Client: How does a binder cover a largely hydrophobic, helical patch while accommodating the tyrosine, lysine and glutamine within it? My target is a Microbacteriaceae kinase, possibly just one domain.

Target: MLVQVCGLPGSGKSTLSSALADALSAPSLRVDAIEAAMWKYGIPRSQSGIAAYSVMHALAVPDLRRGLTVVADAVSGVEAARAGWVSTAEAAGVPLRVVEVVCPDLEEHRRRVEERENDLPGFVLPTWDEVERVRAEYEPRTDERLVVDSTRPLEETVREALDFVRGLS

Starting minibinder: MSLLEALEEYRALLDEVYEAAEGDPEMRELVRGLYGFVRTTMEDLEADPNDEPDDVRVIEASIAYFREIFREYLAR

Here is the predicted structure of the unmutated complex.
Amino acid sequence: MLVQVCGLPGSGKSTLSSALADALSAPSLRVDAIEAAMWKYGIPRSQSGIAAYSVMHALAVPDLRRGLTVVADAVSGVEAARAGWVSTAEAAGVPLRVVEVVCPDLEEHRRRVEERENDLPGFVLPTWDEVERVRAEYEPRTDERLVVDSTRPLEETVREALDFVRGLS
Amino acid sequence: MSLLEALEEYRALLDEVYEAAEGDPEMRELVRGLYGFVRTTMEDLEADPNDEPDDVRVIEASIAYFREIFREYLAR
Repeated sequence: MLVQVCGLPGSGKSTLSSALADALSAPSLRVDAIEAAMWKYGIPRSQSGIAAYSVMHALAVPDLRRGLTVVADAVSGVEAARAGWVSTAEAAGVPLRVVEVVCPDLEEHRRRVEERENDLPGFVLPTWDEVERVRAEYEPRTDERLVVDSTRPLEETVREALDFVRGLS
Repeated sequence: MSLLEALEEYRALLDEVYEAAEGDPEMRELVRGLYGFVRTTMEDLEADPNDEPDDVRVIEASIAYFREIFREYLAR
């Protein structure tokens, strides 16, 4: 299956997606890591956003077709990005499971963004102002998905996400 | 095809697009950045010819993505 972990920058997506990938013994793809690699090799930042999603799709399909679960960590804040995950799952002939990570405590979300250590060489972490812009552009969604509150203990949110993705496989 | 061969074919495509993009400064700007991509990747291969770059899957998929864009551009 394809597991898409989405949400705002600093919401806890990468923490949950890493733990979920470990529990599923699944390869994981992280849009920030792909963009960092693109920038390292001179692809302009103005071009890397859409390209990184397309690259993630291209990397996911062969693994999915081999019967592996793939965990994909990306903001997916607009319909075009969300439709791209649907199309990727369809092209691979597998189910799509969407887990949206939220941090509803605004002060905690800001603290996470401002105090976050960069674990990706070459990646530029967003400022709080940039995250607020992404929030303003983050389109409402009505698709079937699990919404996870990342202010809860990680162990509980991983268990909830595992139950959700396994309930349909 | 090796990564080096793919980069050489890709560079030839970039040369063709650059020439076709006379009067298109945005496309020429993109092509200039991607020459840098080719150069950096080839330097990594030369520095350790027996070891692939850590990001080889991303590099190959990026080449494929932009190749499609450029082939469509040339077909116009």

Consultant: Every structure and binding outcome here is predicted from a model, not measured. Binder helix 2 surrounds target Y41 with F37, T40, T41 and D44. Helix 3 lays V58, I59, A61, Y65 and F66 across the patch, while its D55 forms a salt bridge with target K40.

Client: Binder D51 sits in a loop, without lasting target contact. What does D51L do?

Consultant: It ranks higher and becomes the current lead. Leucine rests against target Y41, probably helping to bury the ring. That tyrosine also switches its hydrogen bond from binder D44 to D55, which loses contact with target A37.

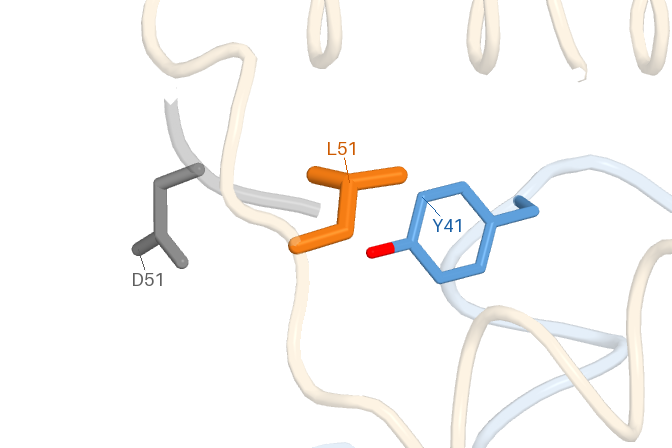
D51L beside target Y41, with the old side chain gray, the new one orange and target residues blue. Throughout, dashed lines are the polar contacts of just the one model drawn; only those that persist from model to model count as bonds in the text.

Client: Binder T41, on helix 2, touches target Y41. How about T41I?

Consultant: This mutant ranks lower. Isoleucine still meets the tyrosine, but binder F66 loses contact with target Q47, so the extra bulk may disturb the fit.

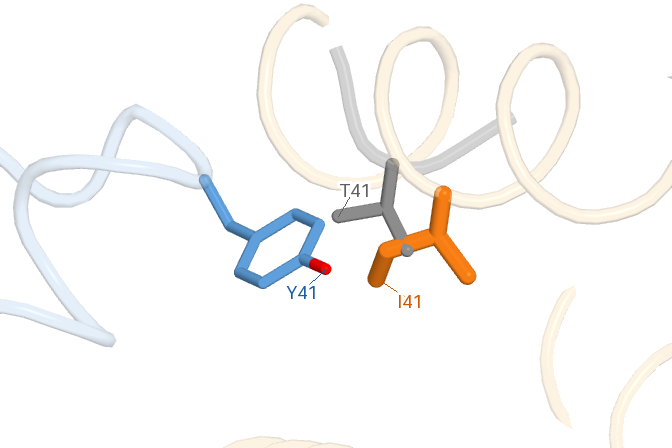
T41I with target Y41.

Client: G33, on binder helix 2, grazes target G42 and P44. And G33I?

Consultant: It is predicted to impair binding severely. No reliable arrangement of the complex emerges; a branched side chain probably has no room against this target loop.

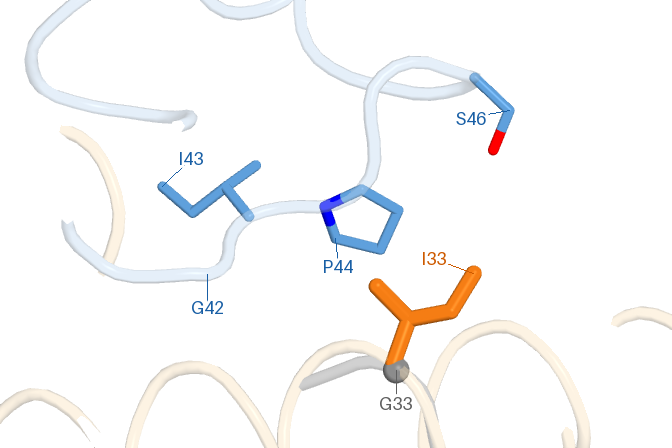
G33I overlaid on the earlier pose, with target G42, I43, P44 and S46.

Client: What of E46R, where the helix 2 glutamate has no persistent target partner?

Consultant: It ranks below the current lead. Arginine finds no partner either, and binder T41 loses contact with target Y41. The contacts leave the cause unclear.

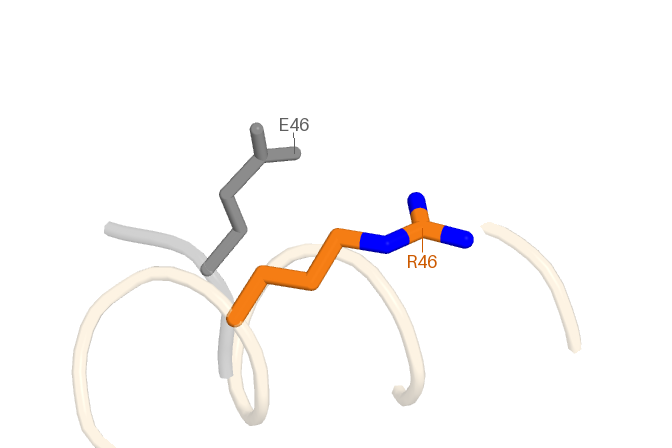
E46R, with no target residue near enough to draw.

Client: S62, on binder helix 3, lightly brushes target M38, I43 and V55. How does S62T fare?

Consultant: The mutation is predicted to impair binding. Threonine settles against target I43, but binder F66 loses target I43 and Q47. The added methyl may crowd its neighbour aside.

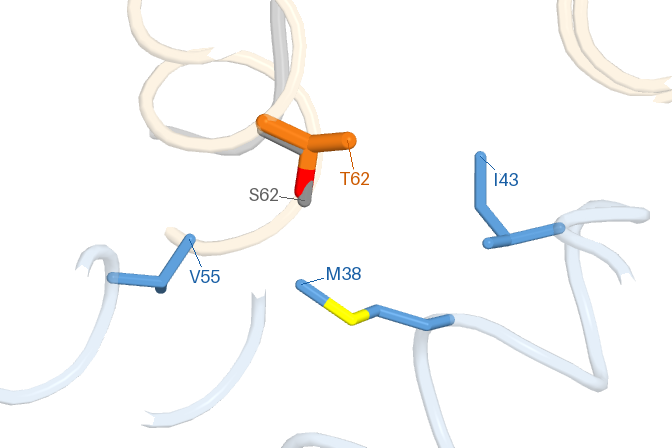
S62T with target M38, I43 and V55.

Client: And S62I, facing the same hydrophobic trio?

Consultant: That ranks far lower, with no dependable pose. Isoleucine matches the surroundings chemically, so space is the likelier problem.

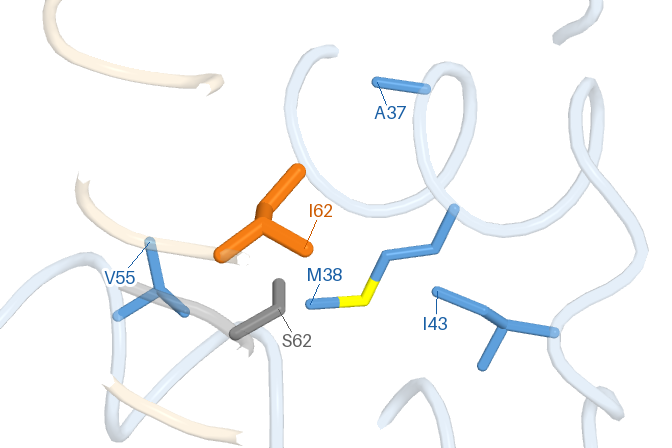
S62I among target A37, M38, I43 and V55.

Client: Binder A61, on helix 3, rests on target V55. What happens with A61F?

Consultant: Predicted binding is greatly impaired. The binder cannot be placed with confidence, suggesting that the helices approach too closely here to admit a ring.

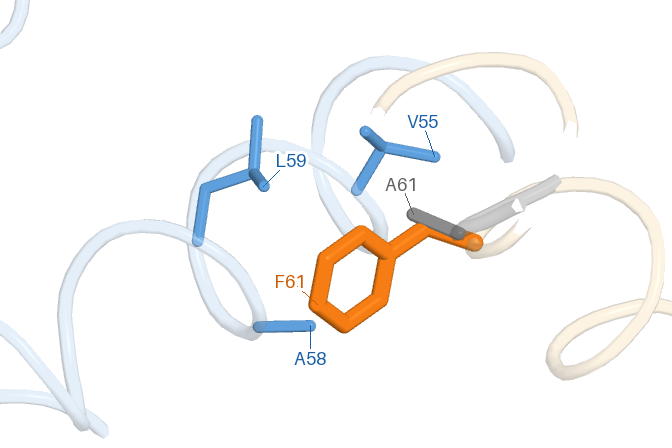
A61F near target V55, A58 and L59.

Client: V58, on the same binder helix, contacts target I34 and A37. What about V58I?

Consultant: It ranks about level, so valine stays. Isoleucine keeps both contacts, and its extra carbon apparently adds little.

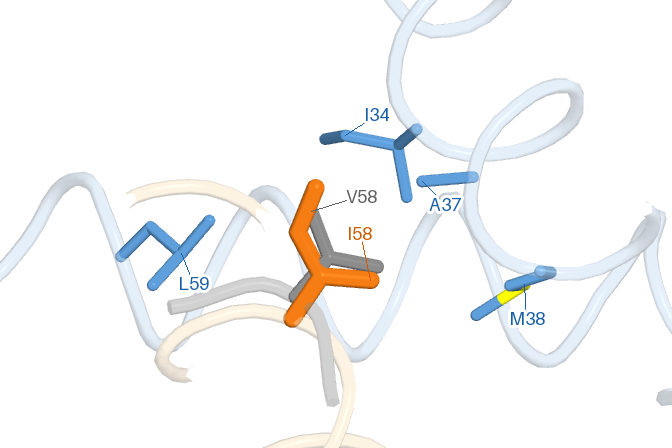
V58I with target I34, A37, M38 and L59.

Client: Binder D44, on helix 2, lies against target Y41. How does D44A compare?

Consultant: It ranks far higher and joins D51L in the current lead. Alanine still touches the tyrosine. The aspartate's hydrogen bond is already absent after D51L, so the mutation plausibly removes the cost of stripping water from an unpartnered charge.

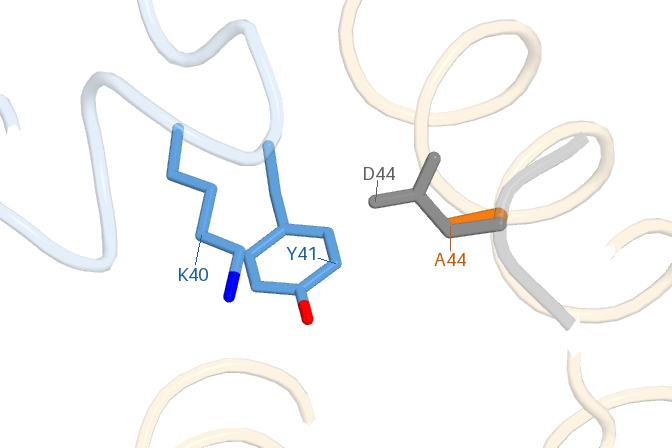
D44A beside target K40 and Y41.

Client: What does S62N do to the serine's light contact with target M38, I43 and V55?

Consultant: The mutant ranks far lower and has no trustworthy pose. A larger, polar amide probably suits this cramped, nonpolar spot poorly.

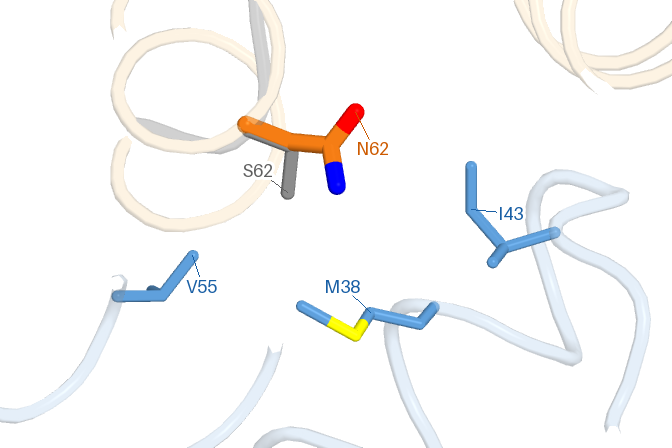
S62N with target M38, I43 and V55.

Client: And S62A, at that same spot?

Consultant: Predicted binding is essentially unchanged, and serine is kept. Alanine skims the same three residues, while binder F66 gains contact with target A51. Smallness seems to matter more than the hydroxyl.

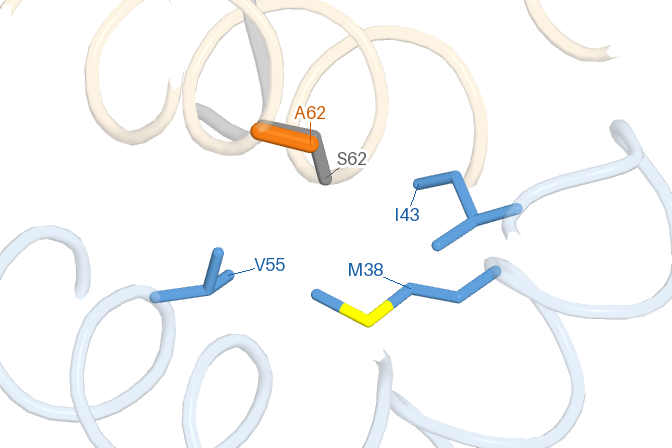
S62A with target M38, I43 and V55.

Client: How about V58F, replacing the valine that sits on target I34 and A37?

Consultant: It ranks far below the current lead, and its placement is uncertain. A site that accepts valine or isoleucine is probably too shallow for phenylalanine.

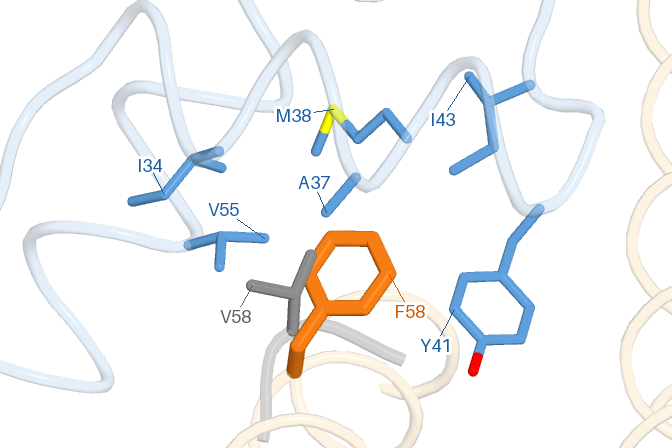
V58F among target I34, A37, M38, Y41, I43 and V55.

Client: Binder L34, on helix 2, only just reaches target P44. What does L34Q do?

Consultant: It is predicted to improve binding and is carried forward. Glutamine hydrogen-bonds to target Q47, as does the backbone of binder L30. Binder T40 gains target G42, binder F66 trades target I43 for A51, and binder R57 no longer rests on target L59. Pairing amides at this polar edge likely helps, though the other shifts may contribute.

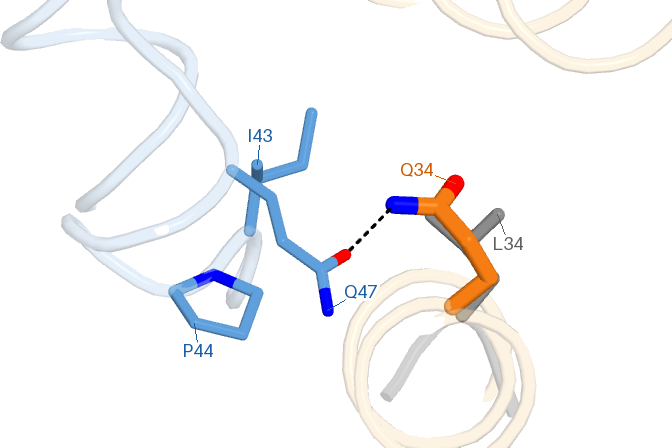
L34Q with target I43, P44 and Q47.

Client: Binder S62 still sits lightly by target M38, I43 and V55. What about S62M?

Consultant: It ranks lower. Methionine presses on target M38 and I43, but binder V58 loses target I34. Flexibility may soften the cost of its size without removing it.

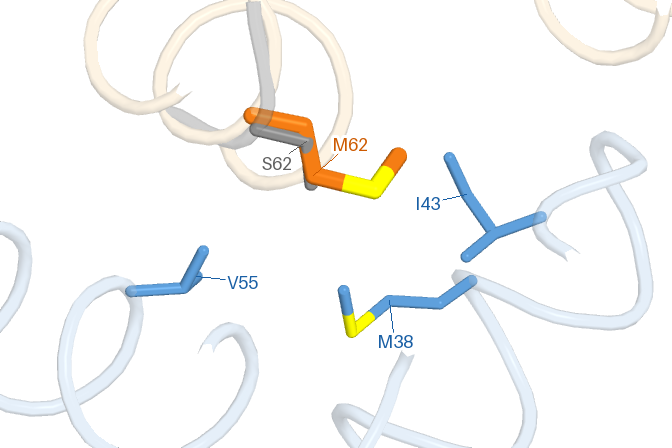
S62M with target M38, I43 and V55.

Client: Binder Q34 now hydrogen-bonds to target Q47. How does Q34N rank?

Consultant: About the same, so glutamine remains. The shorter asparagine hardly reaches target Q47 and binder L30 loses its backbone bond, while binder R57 regains target L59. Those hydrogen bonds therefore seem dispensable; replacing leucine with something polar may be what counts.

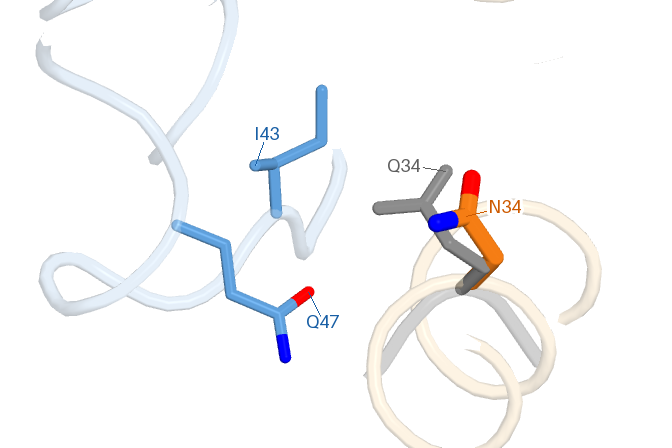
Q34N near target I43 and Q47.

Client: L30, on binder helix 2, meets target Q47 through both packing and that backbone bond. And L30H?

Consultant: The ranking holds steady, and leucine stays. Histidine preserves both interactions, and binder F66 picks up target I43. A backbone bond needs no particular side chain, which may explain the tolerance.

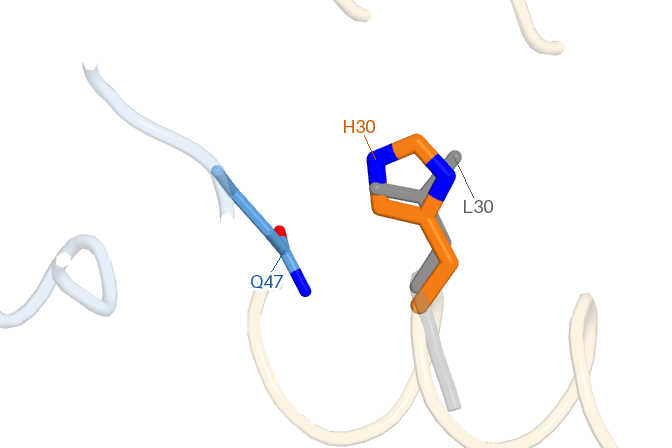
L30H beside target Q47.

Client: What of S62Y, where serine grazes target M38, I43 and V55?

Consultant: It is predicted to impair binding sharply. Tyrosine contacts all three plus target A51, and binder A61 reaches target L59, but binder L30 loses its backbone bond to target Q47. The ring may wedge the binder out of position despite the added contacts.

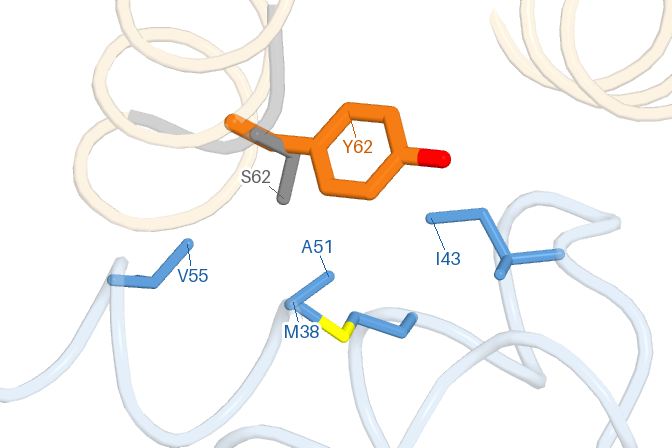
S62Y among target M38, I43, A51 and V55.

Client: Where does that leave the design?

Consultant: The best overall is L34Q/D44A/D51L, which ranks far higher than the start and has a confidently predicted interface.

Its sequence: MSLLEALEEYRALLDEVYEAAEGDPEMRELVRGQYGFVRTTMEALEADPNLEPDDVRVIEASIAYFREIFREYLAR

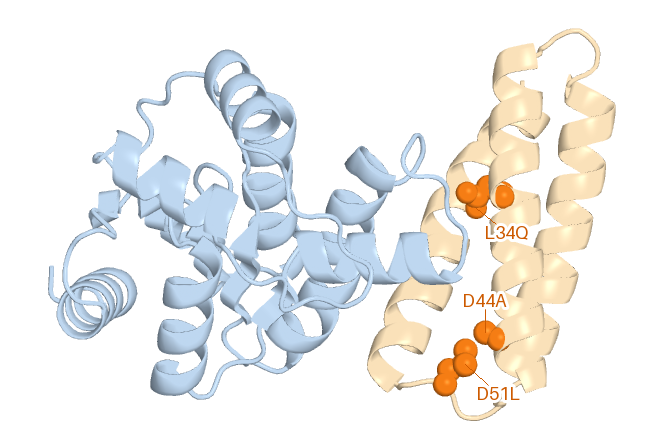
The whole complex, with the target pale blue, the binder pale orange and the L34Q/D44A/D51L side chains as orange spheres.

Client: So what does this target want from a binder?

Consultant: The predictions favor a mostly uncharged enclosure around target Y41, built from binder F37, T40, T41, A44 and I59. Alanine is preferred to aspartate at binder position 44, leucine to aspartate at 51, and threonine to isoleucine at 41. Binder D55 supplies the tyrosine's hydrogen bond and a salt bridge to target K40. Near target Q47, binder position 34 does better with either amide than with leucine, while 30 accepts leucine or histidine.

Along binder helix 3, they favor valine or isoleucine at 58, alanine at 61, and serine or alanine at 62, with Y65 and F66 covering target A51. They argue against arginine at binder position 46 and, above all, against bulk where the surfaces are already close: isoleucine in place of G33, phenylalanine at 58 or 61, or any of the larger side chains tried at 62.